How does a binder grip a patch of protein that is both greasy and charged? The target is the Mrr domain-containing type IV restriction endonuclease protein from Thermofilum sp., and the site is mostly strands that mix nonpolar and ionic side chains. The binder is a nanobody, numbered sequentially along its chain rather than by an antibody scheme. All structures and binding effects here are computed, not measured.

Target: MVADLSPLYAVKATLEKSGFKVLENPTIRGLSGFEHGFDFVAIKEGRRIAISIKRAEPLPIALELAKALDVEDEVIIAVYGTLPFGLQAPGNKGRVKLVEFLEASELEEKLLDALA

Starting nanobody: QVQLVESGGGSVQAGGSLRLSCAASGNTSSLQTMGWFRQAPGKEREGVAALYGGDEVTYYADSVKGRFTVSLDNAKNTVYLQMNSLKPEDTALYYCAARSKISLDFLDYADPVDYWGQGTQVTVSA

This is the structural model for those sequences.
């Protein structure tokens, strides 16, 4: 039976199971000098990944992508819902990834794929 | 409101060791990033060591890795900097610093620091 797990809990649990240390509500200063807040940062063996969870709404996603462009870290944006066709991570550097989900139960597999 | 008070500075010959202490008082439960900066005469203040989420994660400046250890005694609200294999270039005024947010760039920038200690001098002679 699947308990009602928040997306935040599912993301944190998956990262921890994968061996990451997880810090909550971190800030990272961007290249612009502006500090950006994220839901988590995951740290493992020199790898540092910033993670945010957003609803699939154009403005929140666009803002989060702008934050991701302003930092040098790997960024995963977990998006609750389905994104409109054509909305994608900029630059295709692999450093910034959008991960869509409709239920928290989907996050483990999708995050593991993004972490690979 | 938080106050930070450093102690443990002094003079030592190269190769020696010192342990700095930073006692925190006030609303210390709000602190999420703590660490040490240093400033040599005529130079910019630079980050030395930091700990985040208590002491779950620590970072060090490259120049001190393997020689310095930062740690936290949560029961005493005290952050320590154990400095081993000291070199003349470690001579500086050492500051305890703290912030109420997890700040992953803590060592790189001094301007987001919320609280500073008064500093304690470390002098390393050749």
């Amino acid at each position: 039976m699947v308990a009602d797990l928040s997306p935040l809990y599912a993301v944190k649990a998956t990262l921890e199971k994968s061996g990451f240390k997880v810090l909550e509500n971190p800030t990272i200063r961007g290249l612009s000098g502006f500090e950006h807040g994220f839901d988590f940062v995951a740290i493992k063996e020199g790898r540092r990944i910033a993670i945010s969870i957003k609803r699939a709404e154009p403005l929140p996603i666009a803002l989060e992508l702008a934050k991701a462009l302003d930092v040098e870290d790997e960024v995963i944006i977990a998006v609750y819902g389905t994104l409109p066709f054509g909305l994608q991570a900029p630059g295709n550097k692999g450093r910034v990834k959008l991960v869509e989900f409709l239920e928290a139960s989907e996050l483990e597999e999708k995050l593991l794929d993004a972490l690979a | 409101q938080v106050q930070l008070v450093e102690s443990g500075g002094g003079s030592v010959q190269a190769g020696g060791s010192l342990r700095l202490s930073c006692a925190a008082s006030g609303n210390t439960s709000s602190l999420q990033t703590m660490g040490w900066f240093r400033q040599a005469p005529g130079k910019e203040r630079e980050g030395v060591a930091a700990l985040y989420g208590g002491d779950e994660v620590t970072y060090y400046a490259d120049s001190v890795k393997g020689r310095f250890t930062v740690s936290l005694d949560n029961a005493k609200n005290t952050v320590y900097l154990q400095m081993n294999s000291l070199k003349p270039e470690d001579t500086a005024l050492y500051y305890c610093a703290a912030r109420s947010k997890i700040s992953l760039d803590f060592l790189d920038y001094a301007d987001p620091v919320d609280y500073w200690g008064q500093g304690t001098q470390v002098t390393v002679s050749a």

Each candidate makes one substitution in the parent, the best binder so far.

## Candidate 1

Problem: S103, in CDR3, only grazes target T27 and E35. Is S103L expected to increase affinity?

Solution: Yes, an increase is expected. Leucine rests against target T27, I28 and E35, and the added buried surface probably outweighs two contacts lost by its neighbours. This becomes the parent.

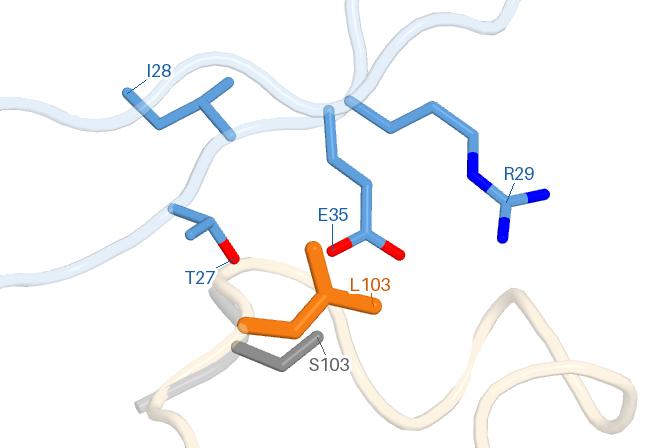
S103L beside target T27, I28, R29 and E35, with the old side chain gray, the new one orange and target residues blue. Dashes in these pictures mark polar contacts in a single prediction; a bond that most other predictions lack is treated as absent in the text.

## Candidate 2

Problem: L103 lies against target T27, I28 and E35. Does the L103N variant bind more tightly than the parent?

Solution: No, far less tightly in the prediction. Asparagine hydrogen-bonds to target T27 but gives up the packing, and binder D105 loses its salt bridge to target R48. A polar amide seems a poor substitute for hydrocarbon here.

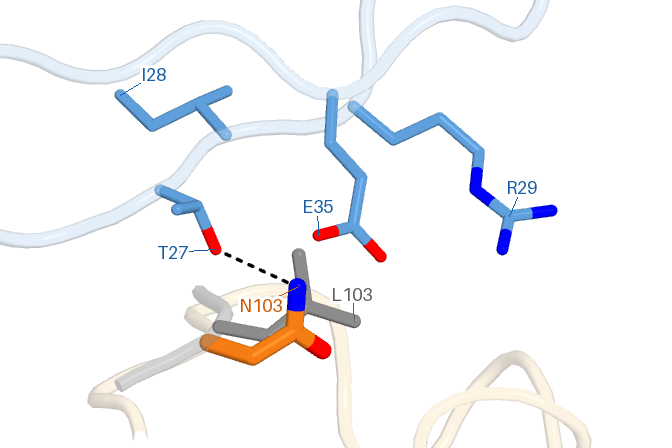
L103N with target T27, I28, R29 and E35.

## Candidate 3

Problem: V57, in CDR2, touches target K21, L23 and I43. Does V57G reduce affinity?

Solution: Yes, predicted affinity falls sharply, and no reliable bound arrangement emerges. Glycine probably uncovers the nonpolar patch and may loosen the loop.

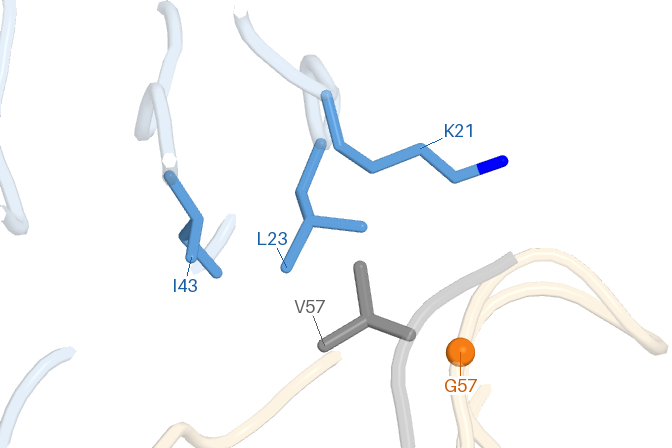
V57G with target K21, L23 and I43.

## Candidate 4

Problem: D111, in CDR3, forms a salt bridge with target R29. Is D111E expected to raise affinity?

Solution: No; a large decrease is expected. The complex cannot be modelled with confidence. Since the charge is unchanged, the extra methylene may upset the pairing geometry or the loop's shape.

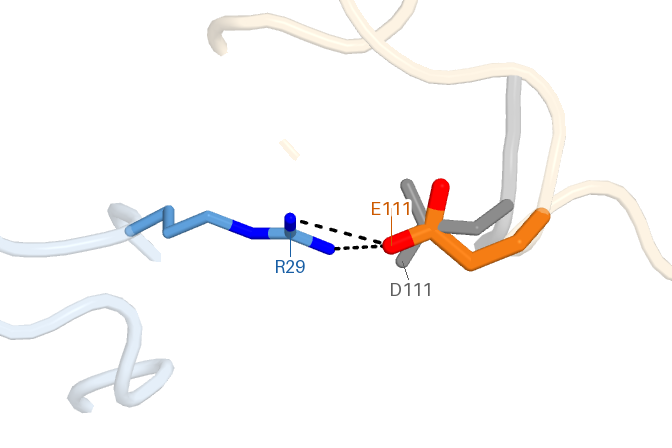
D111E with target R29.

## Candidate 5

Problem: D105, in CDR3, pairs with the charge of target R48. Does the D105H variant bind more tightly than the parent?

Solution: No, it is predicted to bind less tightly. Histidine lies against target R48 and hydrogen-bonds to it and to target D73, while binder Y59 also reaches R48. The salt bridge goes, as does the contact of binder L103 with target E35, so the ring may disturb its neighbour's fit.

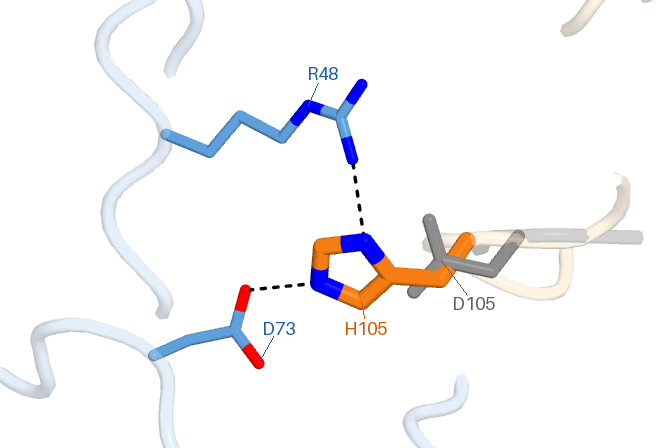
D105H with target R48 and D73.

## Candidate 6

Problem: L104, in CDR3, nestles among target L23, I28, V41 and R48, with a backbone hydrogen bond to target T27. Does L104M reduce affinity?

Solution: No, computed affinity increases. The contacts are the same and do not explain the gain, though a flexible, unbranched chain may fit the hollow better. M104 is carried forward.

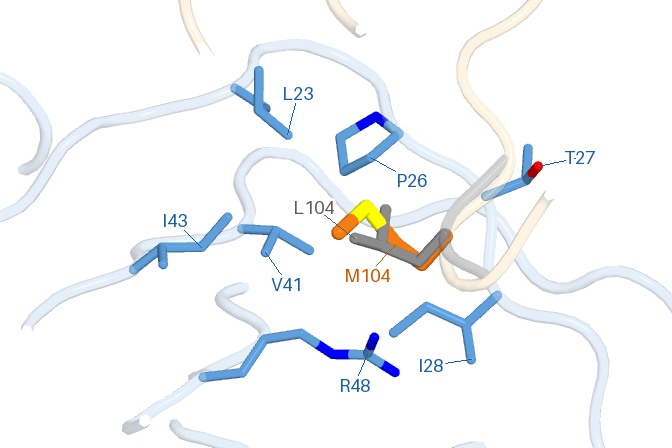
L104M among target L23, I28, V41 and R48.

## Candidate 7

Problem: P112, in CDR3, scarcely meets target R29 and E35. Is P112S expected to increase affinity?

Solution: Yes, an increase is expected. Serine is just as peripheral, so contacts offer no explanation; removing proline may let the loop settle. S112 joins the parent.

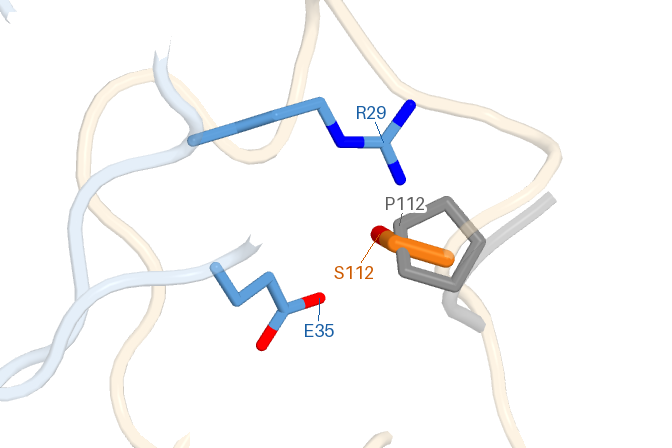
P112S near target R29 and E35.

## Candidate 8

Problem: V57 now covers target L23 and I43. Does the V57I variant bind more tightly than the parent?

Solution: No, about as tightly in the model. Isoleucine also reaches target K21, but valine apparently covers enough already. The parent keeps V57.

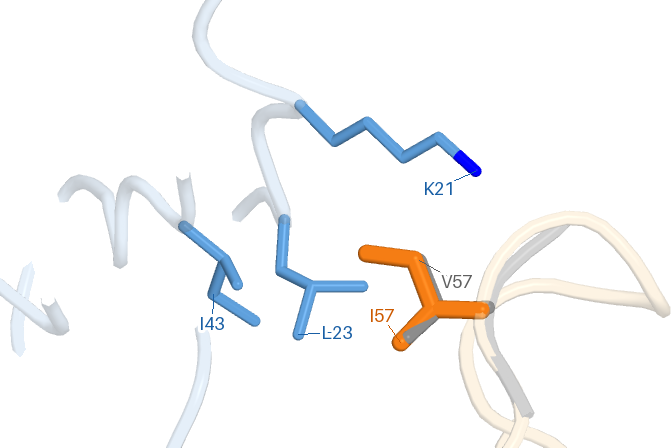
V57I with target K21, L23 and I43.

## Candidate 9

Problem: M104 sits among target L23, I28, V41 and R48. Does M104Y reduce affinity?

Solution: Yes, predicted affinity drops steeply. Tyrosine keeps the backbone bond, touches target V41, I43 and R48, and hydrogen-bonds to R48, but leaves target L23 and I28. The rigid ring probably cannot sit where methionine does.

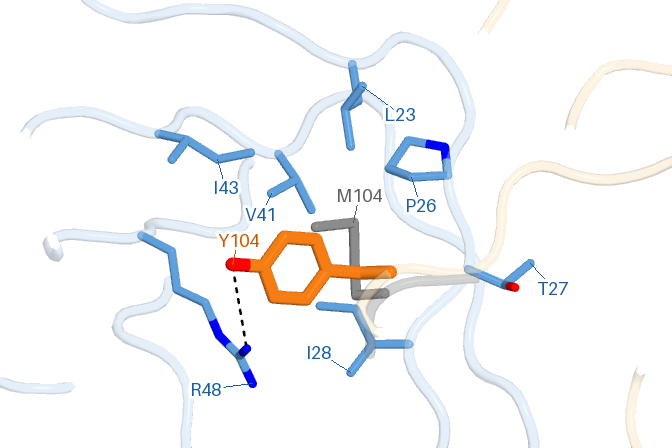
M104Y among target L23, I28, V41, I43 and R48.

## Candidate 10

Problem: L103 now rests on target I28 and E35. Is L103K expected to increase affinity?

Solution: No; a large decrease is expected. Lysine forms a salt bridge with target E35 but loses I28 and comes close to positively charged target R29. Binder D105 also parts from target R48. Repulsion and lost packing likely outweigh the new ion pair.

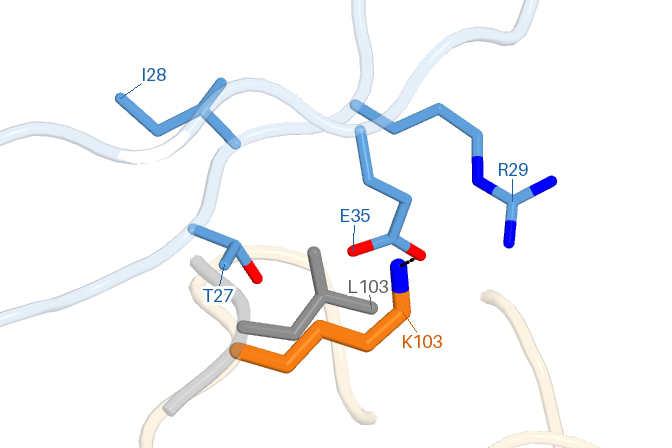
L103K with target I28, R29 and E35.

## Candidate 11

Problem: R99, in CDR3, forms a salt bridge with target E35. Does the R99T variant bind more tightly than the parent?

Solution: No, less tightly by prediction. Threonine makes no lasting contact. Binder K101 takes over target E35, but binder L103 loses its packing and binder I102 loses one hydrogen bond to target T27. Arginine may therefore help position the loop.

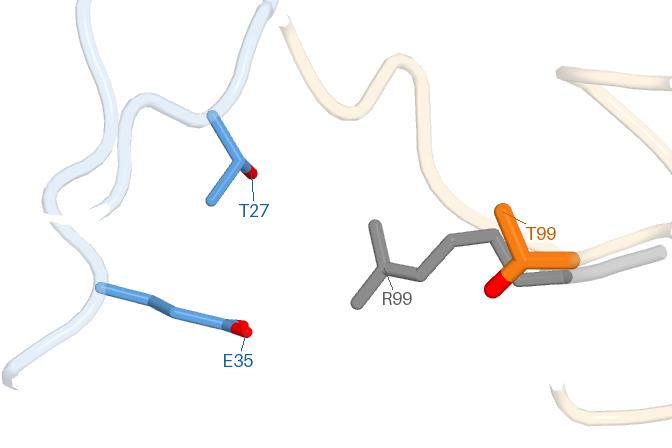
R99T with target T27 and E35.

## Candidate 12

Problem: L103 touches target I28 and E35. Does L103F reduce affinity?

Solution: Yes, modelled affinity decreases. Phenylalanine keeps target E35 but trades I28 for R29. It costs less than asparagine or lysine, suggesting that nonpolar character helps while leucine's shape suits I28 best.

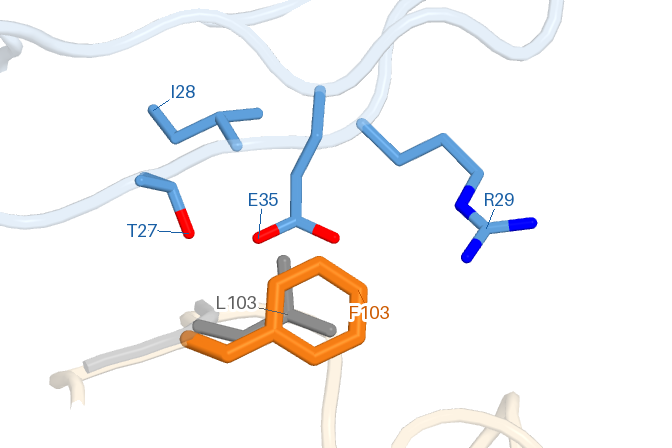
L103F with target I28, R29 and E35.

## Candidate 13

Problem: D105 is salt-bridged to target R48. Is D105Q expected to increase affinity?

Solution: No; essentially no change is expected. Glutamine gives up the bridge, lies against target I28 and R29, and hydrogen-bonds to the R29 backbone. These contacts seem to compensate, as histidine's do not. The parent retains D105.

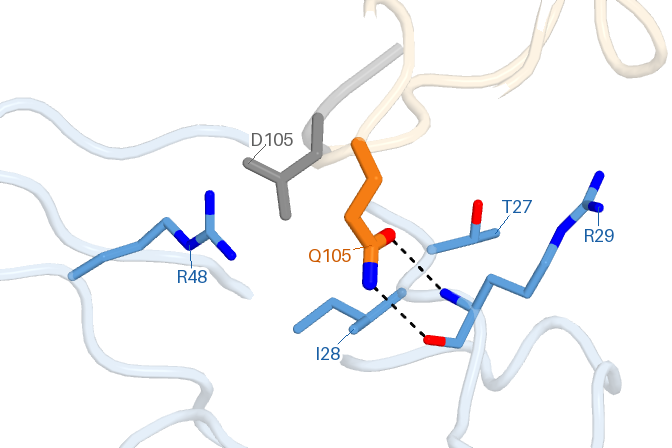
D105Q with target I28, R29 and R48.

## Candidate 14

Problem: Y52, in CDR2, leans on target L23. Does the Y52R variant bind more tightly than the parent?

Solution: No, it is predicted to bind much less tightly, with no trustworthy placement on the target. A charged group is probably a poor cover for leucine.

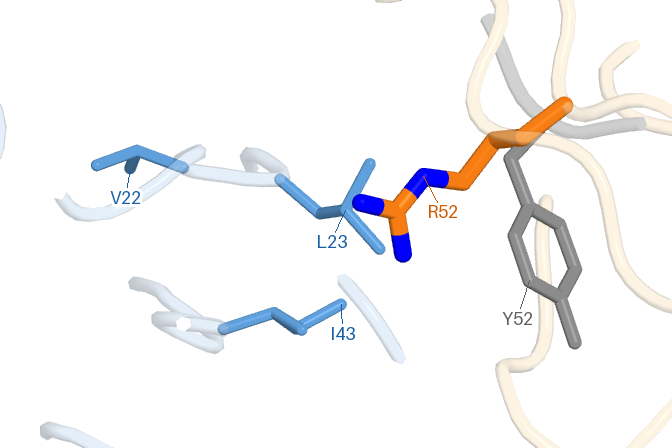
Y52R, laid onto the earlier design's pose, with target V22, L23 and I43.

## Candidate 15

Problem: M104 fills the space between target L23, I28, V41 and R48. Does M104Q reduce affinity?

Solution: Yes, computed affinity falls greatly. Glutamine keeps the backbone bond and every packing partner except target L23. It resembles methionine in size, so the likely cost is burying a polar amide.

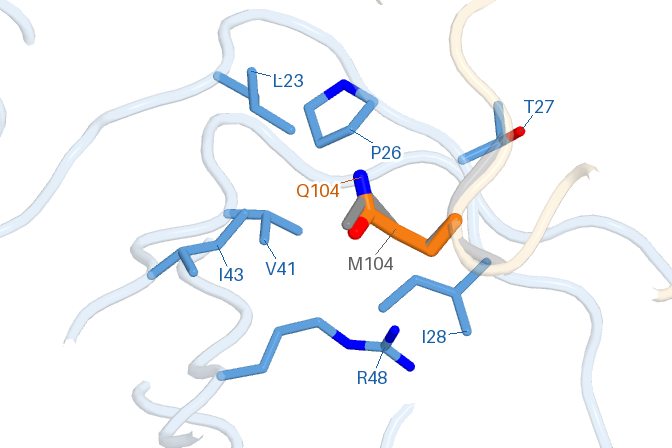
M104Q among target L23, I28, V41 and R48.

## Candidate 16

Problem: M104 contacts target L23, I28, V41 and R48. Is the nonpolar substitution M104F expected to increase affinity?

Solution: No; a large decrease is expected. The backbone bond survives and the ring meets target L23, I43 and R48, but it misses I28 and V41. As with tyrosine, shape seems to be the obstacle.

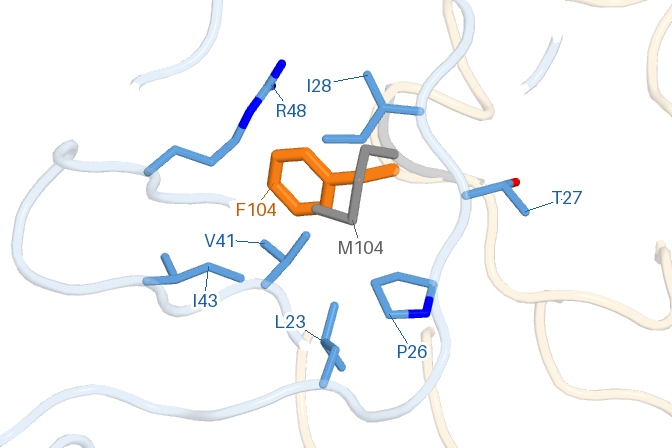
M104F among target L23, I28, V41, I43 and R48.

## Candidate 17

Problem: Y109, in CDR3, lies against target R29. Does the Y109W variant bind more tightly than the parent?

Solution: No, far less tightly in the prediction. Tryptophan finds no stable contact, and binder R99, D105 and D111 all lose their salt bridges, although binder K101 gains one with target E35. The larger ring probably shifts the loop.

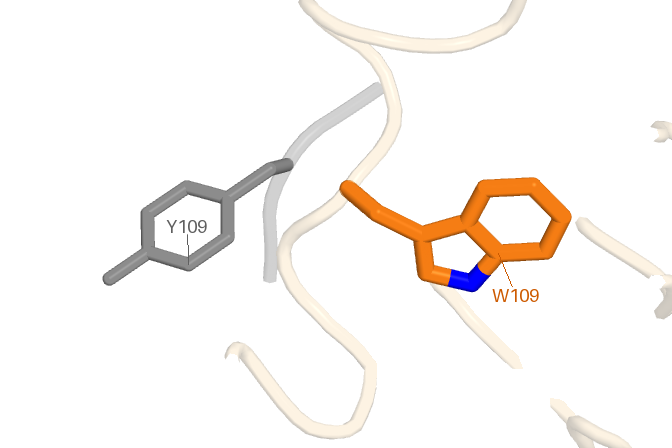
Y109W, with the old binder laid onto the new pose and no target residue close enough to draw.

## What the predictions favor

The best design is candidate 7, carrying S103L, L104M and P112S. It is predicted to bind far better than the starting nanobody, with a confidently modelled interface.

Final nanobody: QVQLVESGGGSVQAGGSLRLSCAASGNTSSLQTMGWFRQAPGKEREGVAALYGGDEVTYYADSVKGRFTVSLDNAKNTVYLQMNSLKPEDTALYYCAARSKILMDFLDYADSVDYWGQGTQVTVSA

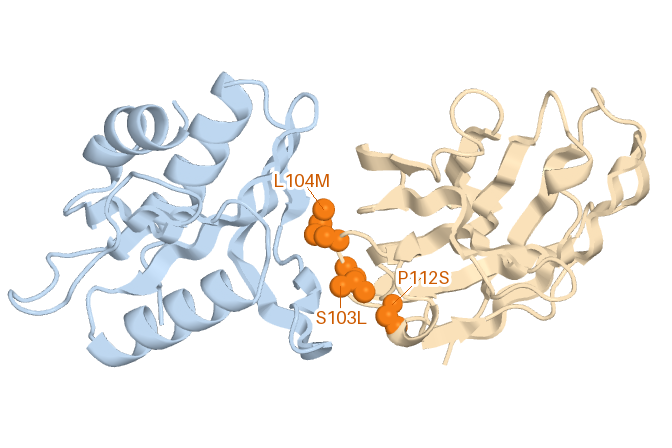
The final complex, with the target pale blue, the binder pale orange and the side chains changed from the start as orange spheres.

The predictions favor a nonpolar centre held to target T27 by backbone hydrogen bonds from binder I102 and M104. Methionine suits binder position 104, among target L23, I28, V41 and R48, and leucine suits position 103, against target I28. In CDR2, they favor Y52 over target L23 and valine or isoleucine at 57 over target L23 and I43.

Around that centre, they favor binder R99 opposite target E35, and binder Y109 and the short acid D111 at target R29. Binder position 105 accepts aspartate or glutamine, and 112 prefers serine to proline. They disfavor polar or aromatic replacements at 103 and 104, glycine at 57, arginine at 52, threonine at 99, histidine at 105, and larger side chains at 109 and 111. A new hydrogen bond or salt bridge is not expected to repay lost nonpolar packing at the centre.